# Round-by-round notes on a minibinder against an ABC transporter ATPase

The target is an ABC transporter ATPase from a Saprospiraceae bacterium; the chain used may be a single domain of it.

Target sequence: MKFKDLEGFAPDSKVWVFVANRKLINSEVEKIRQRLKDFCVKWVSHSDKLKAEGFVVDDVLILLAVDNKMYSASGCSIDSAMRFIQELEREFNVELLDRQNFAYVSEGKSELVRKSDLRQKMSNGEISGSTLFYNPLVSNFQELQSDFLKPMDSFWMKNMV

Starting binder, 63 residues: NNMTREELKEYLPYLKQRLKDAKEDLKELKKEGTAEARFYISYYKELIPRLKRQIAEVERKLQ

The two are predicted to dock like this:
Amino acid sequence: MKFKDLEGFAPDSKVWVFVANRKLINSEVEKIRQRLKDFCVKWVSHSDKLKAEGFVVDDVLILLAVDNKMYSASGCSIDSAMRFIQELEREFNVELLDRQNFAYVSEGKSELVRKSDLRQKMSNGEISGSTLFYNPLVSNFQELQSDFLKPMDSFWMKNMV
Amino acid sequence: NNMTREELKEYLPYLKQRLKDAKEDLKELKKEGTAEARFYISYYKELIPRLKRQIAEVERKLQ
């Protein structure tokens, strides 16, 4: 998967993945994309504007990226991003900060599963070791380019099942 | 808010699972030491008592 709006971002640019607890409907996705655009334009670290982009991936997760020049200088800029995600949670009545929700690809569509339900979906054949999951552990642009979709049998999913 | 008795019976195990998960996540987050972890620690410390109150309220309604 390529993110064209991130052309020119350094490989160590910081990335955050926020998986939803439910699929977002089309009108919500459209509104969230606008809110992400507005947030990224105004996002600052120590009064300096950040070079940042936000994405809604299908209907299942939000991704934020910021150029590495400014991310290491301010815990305040990370706090503002997390508070923005909480504003989205409240506005759309959705959980985006719960670390137990995961997104995967099934029949060309993105789907959601809670960690506690993985065993059931494996037993019914919907999820297998080869099923591609969105890797919520990506933390930089290099990882986003190389490691965003991974089979469930990869090292991190093995430890979660 | 206006959940039927049947809906409350299904909601209760979900809340209990969320509480268990939040406690486990908090333990793992305390090991990390990043700015993200500090935010999530604060978030979960507020979430856990809220979940306990929700569980108590649902249990009271089901008595």

Every structure and every outcome below is a model's prediction, and none of it has been tested in the lab.

## 1. Y40D

The first change replaces Y40, on the binder's second helix, with aspartate. The modelled interaction gets much weaker, so the starting design stays as the baseline. Y40 lies against L97 and R99 of the target. With D40, the model no longer settles on a reliable placement for the side chain. A likely reason is that a small, charged group is a poor replacement for a large aromatic ring beside a leucine. The nearby R99 might have welcomed a negative charge, but no such pairing shows up.

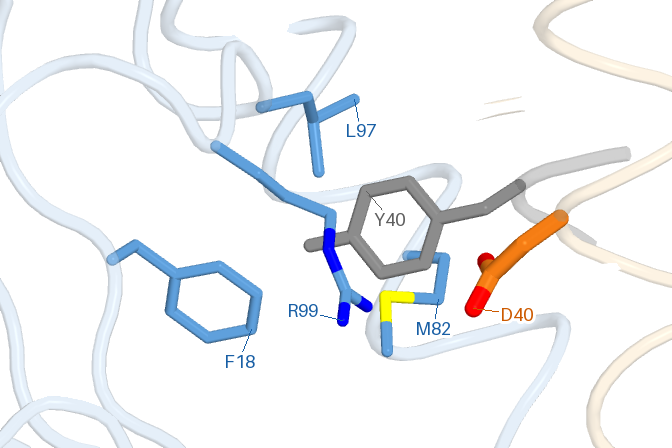
Y40D with the target's F18, M82, L97 and R99; the old side chain is gray, the new one orange and the target's residues blue. Dashes in these pictures mark polar contacts in a single prediction; the text goes by what most predictions agree on, which may be fewer bonds.

## 2. E46K

Here E46, also on helix 2, becomes lysine, which reverses its charge. Predicted binding is essentially unchanged, and the baseline stays as it was. Neither E46 nor K46 keeps a lasting contact with the target. That fits the flat result: a side chain that doesn't meet the target has little direct way to affect the interface.

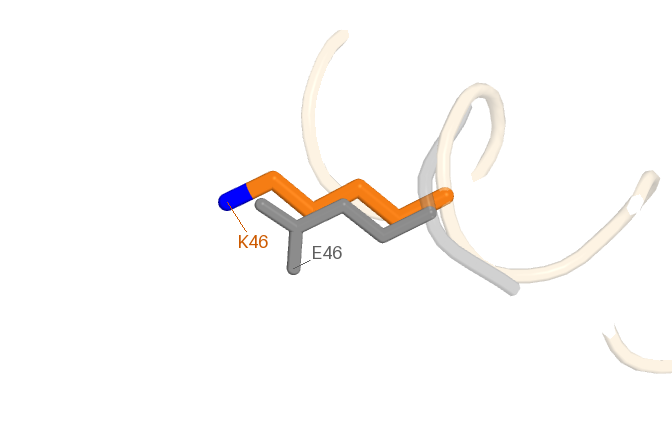
E46K, with no target residue close enough to be drawn.

## 3. Y40L

This round returns to position 40 and puts leucine where the tyrosine was. The new version is expected to be a stronger binder, and it becomes the baseline. L40 keeps the contact with the target's L97, gives up the one with R99, and adds M82. Nearby, the binder's L29 now rests on R99, while F39 picks up R83 and lets go of L97. The probable explanation is that a compact, greasy side chain suits a spot lined by a methionine and a leucine.

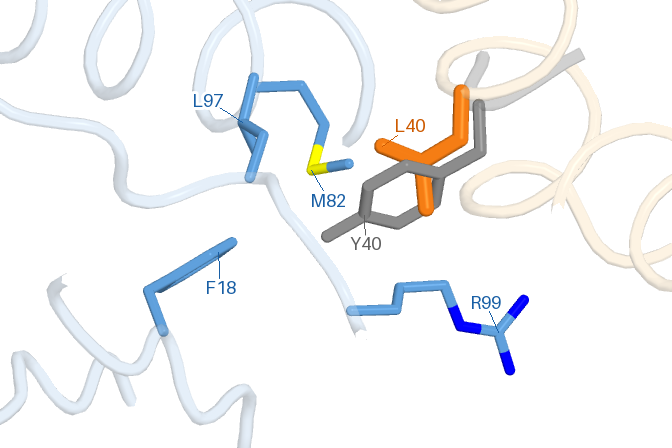
Y40L with the target's F18, M82, L97 and R99.

## 4. V58T

V58, near the end of helix 2, is changed to threonine, a side chain of similar size but more polar. Predicted binding stays about level, so Y40L remains the only change carried forward. Neither V58 nor T58 has a steady contact with the target. As with E46K, the position seems to sit outside the working interface.

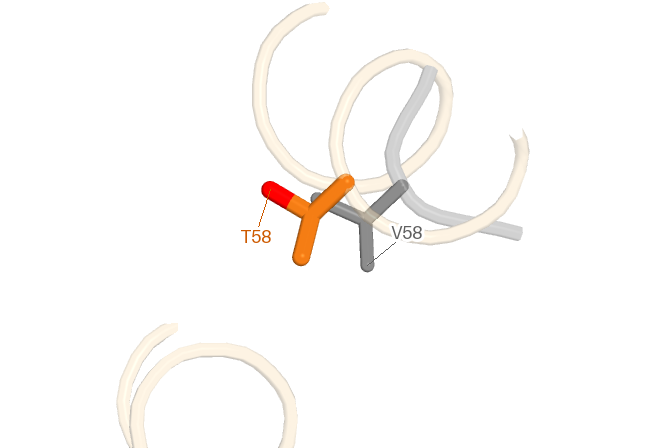
V58T, with no target residue close enough to be drawn.

## 5. L47K

The change at position 47, on helix 2, swaps leucine for lysine. It is computed to be favorable, and the baseline now carries Y40L and L47K. L47 had no steady contact with the target, whereas K47 forms salt bridges with E95 and D98. The gain probably comes from placing a positive charge beside two acidic residues. The binder's E36 also gains a contact with the target's M82.

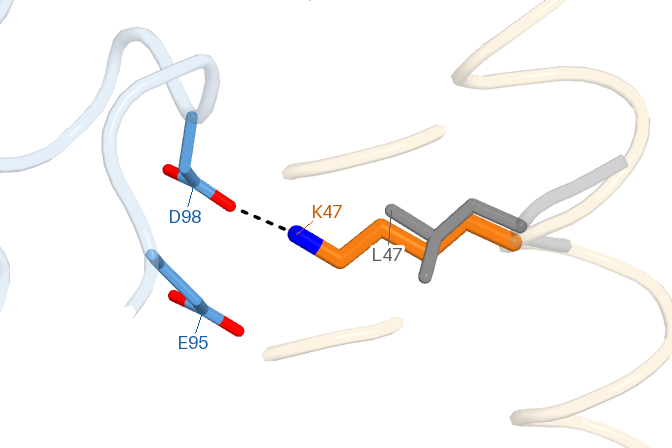
L47K with the target's E95 and D98.

## 6. F39Y + K47Y

Two helix 2 positions become tyrosine together. The pair is expected to be a much weaker binder, and the baseline is kept. Before the change, F39 sits against the target's M82 and R83, and K47 pairs with E95 and D98. Afterwards, neither tyrosine has a placement the model is sure of. K47Y removes a charge that had two acidic partners, and F39Y adds a polar hydroxyl to a ring resting on a methionine. Either could contribute, and this round can't separate them.

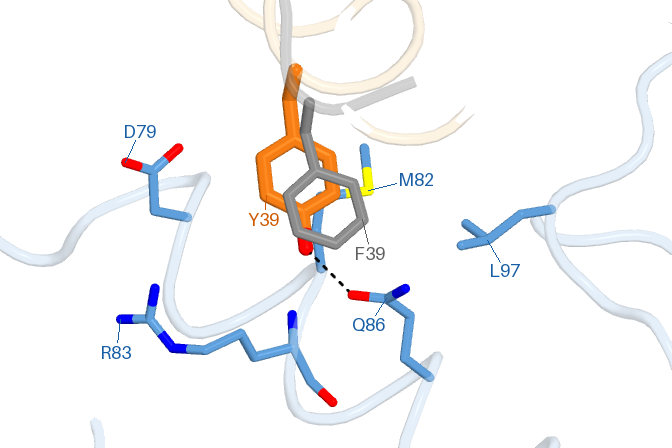
F39Y, from the paired change with K47Y, with the target's D79, M82, R83, Q86 and L97.

## 7. Q17L + D21H

Attention moves to helix 1, where Q17 becomes leucine and D21 becomes histidine. The modelled interaction gets much weaker, so the pair is dropped. Q17 rests on the target's S116, and L17 keeps only a trace of that contact. D21 touches Q100 and forms a salt bridge with R114; H21 still reaches Q100 but has no bridge to R114. Losing a negative charge opposite an arginine is a plausible cause, though the two changes were made together and their shares are unknown.

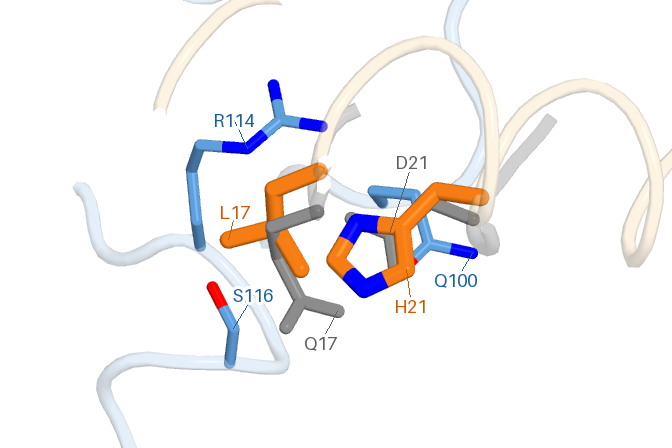
Q17L and D21H with the target's Q100, R114 and S116.

## 8. L40G

Position 40 comes up again, this time with glycine in place of leucine. Predicted binding is much weaker, and L40 stays in the baseline. The contacts with the target's M82 and L97 disappear, as expected when the side chain is removed. The neighboring Y43 shifts its contacts too, touching D98 but losing its hydrogen bond to E89. The simplest inference is that the space beside M82 and L97 needs to be filled.

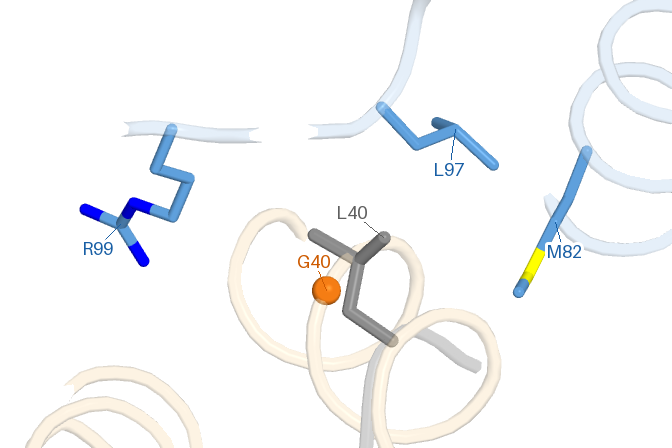
L40G with the target's M82, L97 and R99.

## 9. Q17K

Q17 is now changed alone, to lysine. The result is a weaker predicted binder, though the drop is smaller than in the rounds that fell furthest. The baseline stands. Q17 packs against the target's S116, and K17 makes only marginal contact there, much as L17 did. Glutamine may suit this spot because it is polar without carrying a charge, but one small contact is thin evidence for the whole effect.

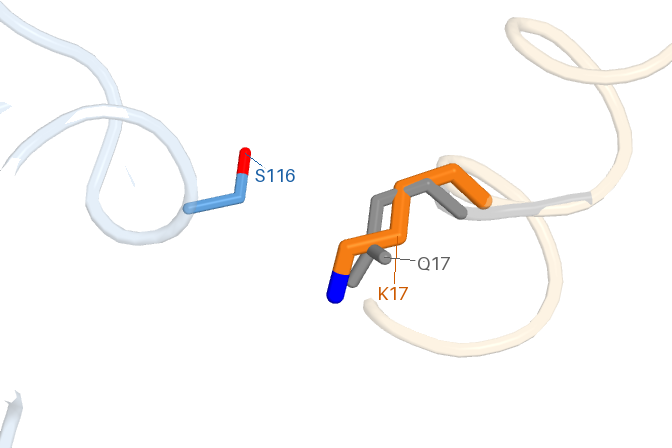
Q17K with the target's S116.

## 10. D25S

On helix 1, D25 becomes serine. Predicted binding holds about steady, and D25 remains in the baseline. D25 has mixed surroundings: it hydrogen-bonds to and packs against the target's Q100, but its negative charge lies near that of D98. S25 keeps the hydrogen bond and loses the packing, while the clash of like charges goes away. These effects may roughly cancel. Small gains appear elsewhere: D21's backbone hydrogen-bonds to Q100, Y44 hydrogen-bonds to D98, and L40 touches R99.

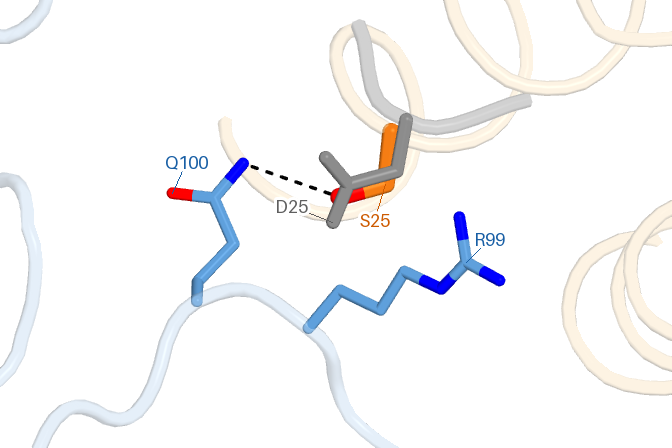
D25S with the target's R99 and Q100.

## 11. F39S

F39 is changed on its own to serine. The change is computed to be strongly unfavorable, and F39 is retained. The phenylalanine packs on M82 and R83 of the target. S39 still touches M82 and gains a hydrogen bond to D79, but it loses R83. The new hydrogen bond evidently doesn't make up for the change in the model, probably because serine is too small to replace the broad, greasy surface of the ring.

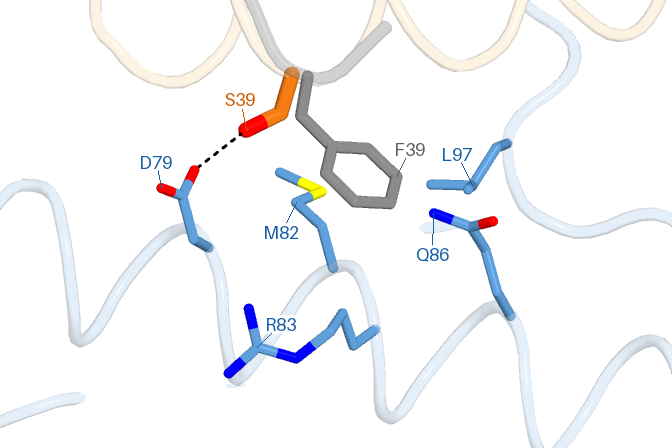
F39S with the target's D79, M82, R83, Q86 and L97.

## 12. R18Y + D25E

Two helix 1 residues change together: R18 to tyrosine and D25 to glutamate. The pair is expected to be a weaker binder, and the baseline doesn't move. R18 forms salt bridges with the target's E95 and D98 while sitting against R114, whose charge matches its own. Y18 keeps the contact with R114 but has no bridges. E25 swaps its Q100 contacts for a salt bridge with R99. The loss of R18's positive charge near two acids is a reasonable suspect, but the pairing leaves that unproven.

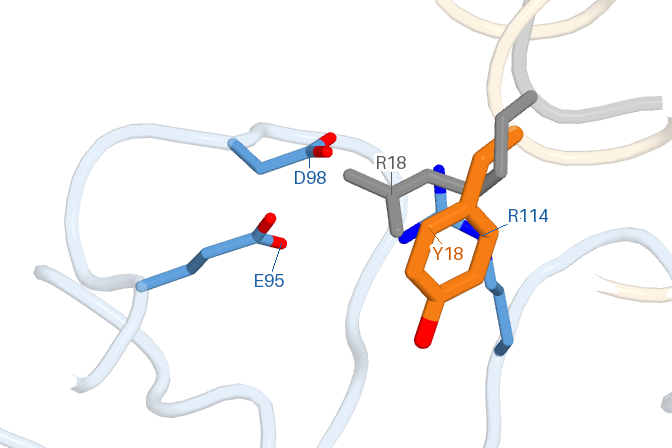
R18Y, from the paired change with D25E, with the target's E95, D98 and R114.

## 13. D21N + L29E

This round changes D21 to asparagine and L29 to glutamate, both on helix 1. Predicted binding becomes much weaker, and neither change is kept. D21 had its salt bridge with R114 and its contact with Q100, while L29 rested on R99. The model places neither replacement with confidence. N21 is close to aspartate in size but uncharged, so the missing charge could matter. E29 might have been expected to pair with R99, yet no such bridge appears. The two contributions can't be told apart.

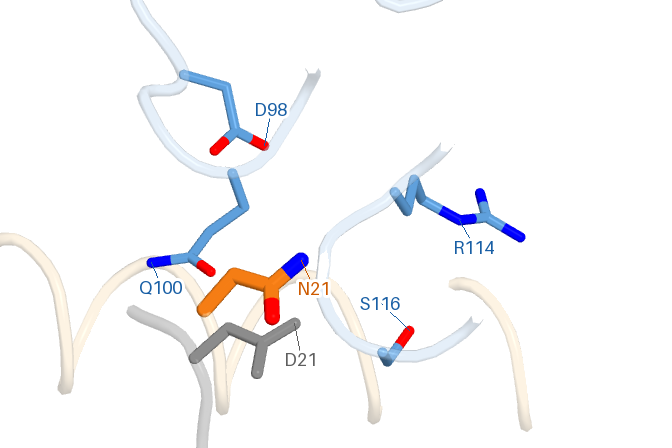
D21N, from the paired change with L29E, with the target's D98, Q100, R114 and S116.

## 14. D21K

D21 is tested alone, as lysine. The modelled interaction gets much weaker, and D21 stays. The salt bridge with R114 and the contact with Q100 give way to a side chain without a dependable position. The likely problem is electrostatic: a positive charge now stands where a negative one had faced the target's arginine.

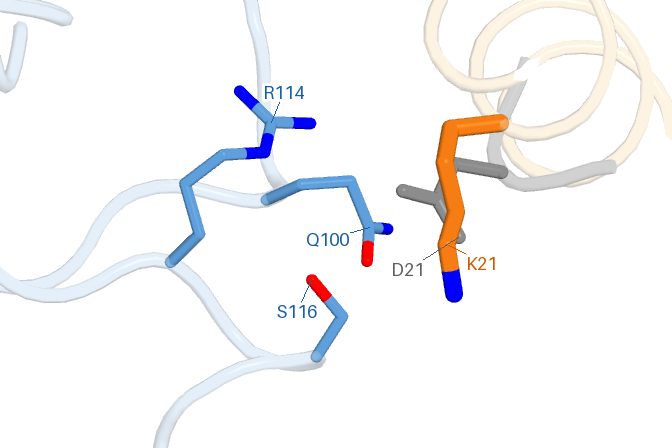
D21K with the target's Q100, R114 and S116.

## 15. E36P

E36, near the start of helix 2, becomes proline. This is predicted to bind much more weakly, so the baseline keeps its glutamate. E36 has a salt bridge with the target's K14, a hydrogen bond to W16, and packing against W16, I78 and M82. P36 retains only I78 and M82. The outcome fits the loss of an acidic side chain that served both K14 and W16, since the greasy contacts alone don't preserve the prediction.

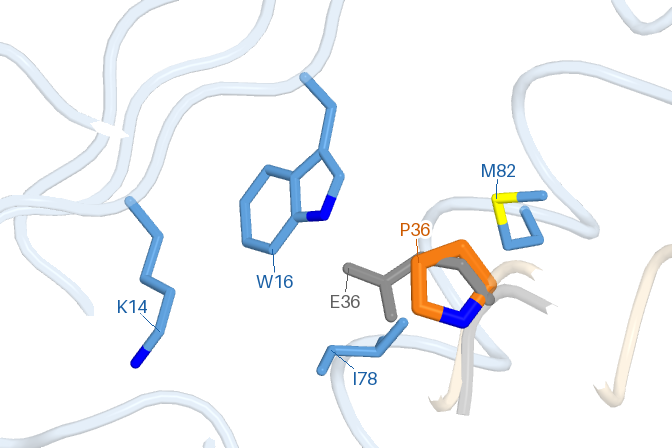
E36P with the target's K14, W16, I78 and M82.

## 16. A35P + P49E

Two helix 2 changes arrive together: A35 to proline, and P49 to glutamate. The combination is expected to be a stronger binder, and both join the baseline beside Y40L and L47K. A35 touches the target's I78; P35 keeps that contact and adds G75. Position 49 has no steady contact before or after. The larger nonpolar surface at 35 may help, but P49E could act indirectly, for example through the helix itself, so the credit remains shared.

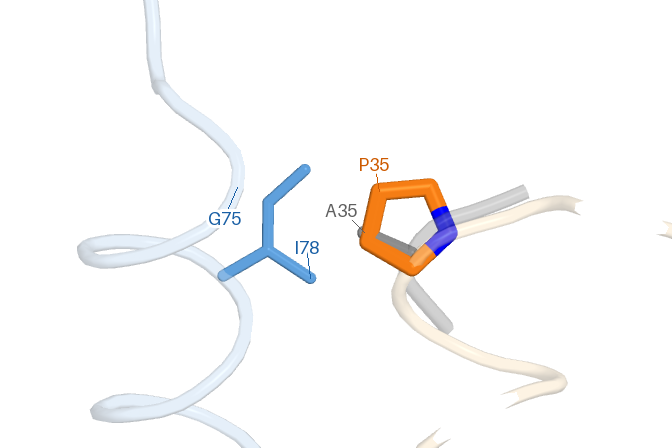
A35P, from the paired change with P49E, with the target's G75 and I78.

## 17. E36G + F39H

The last pair changes E36 to glycine and F39 to histidine. Predicted binding is much weaker, and the baseline is left alone. E36 was hydrogen-bonded to W16 and packed on W16, I78 and M82, while F39 sat on M82 and R83. Neither new residue has a trustworthy placement. Glycine has no side chain with which to replace the glutamate's contacts, and histidine is a more polar ring than phenylalanine. Which change does more harm can't be read from this round.

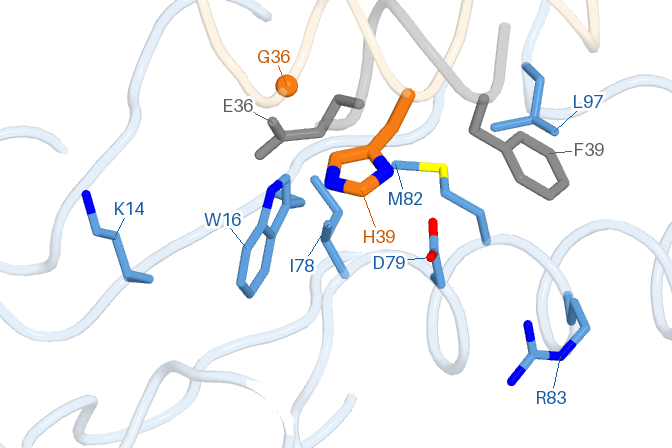
E36G and F39H with the target's K14, W16, I78, D79, M82, R83 and L97.

## The final design

The best design is the baseline from round 16, carrying Y40L, L47K, A35P and P49E. It is predicted to bind far more strongly than the starting design, with a confidently modelled interface.

Final binder: NNMTREELKEYLPYLKQRLKDAKEDLKELKKEGTPEARFLISYYKEKIERLKRQIAEVERKLQ

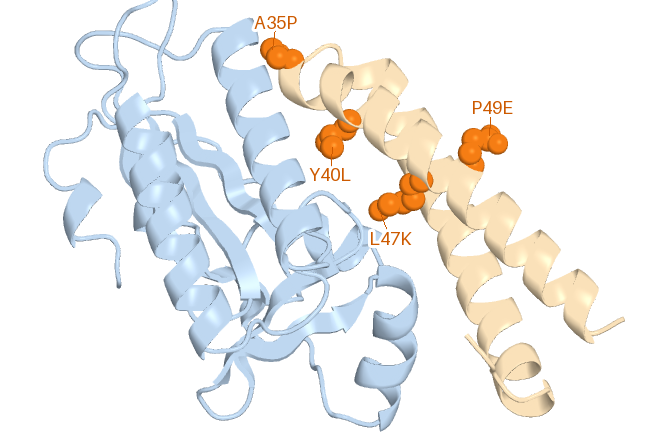
The whole final complex, with the target in pale blue, the binder in pale orange, and the side chains that differ from the start as orange spheres.

## What this target wants from a binder

The predictions favor a greasy center with matched charges around it. At position 40, leucine fits against the target's M82 and L97 better than tyrosine does, while aspartate and glycine both fare badly. Position 39 favors phenylalanine against M82 and R83. Serine alone is much worse there; tyrosine and histidine also appear in failed pairs, where the blame is shared.

Around that center, charge needs to match its surroundings. Position 21 favors aspartate facing R114: lysine alone is strongly unfavorable, and the histidine and asparagine pairs point the same way with less certainty. Position 47 favors lysine near E95 and D98. R18 faces the same two acids, though its value was tested only in a pair. Position 36 favors glutamate, which reaches W16; proline there is much worse, and glycine was tested only in a pair.

Some positions call for milder advice. Glutamine is the best choice tried at 17, beside S116. Position 25 accepts serine as readily as aspartate. Proline at 35 is promising against G75 and I78, but its benefit hasn't been separated from that of P49E. E46K and V58T suggest that changes away from the contact surface often matter little.

The things to avoid are polar or missing side chains against M82 and L97, a positive charge facing R114, and giving up the negative charge near W16.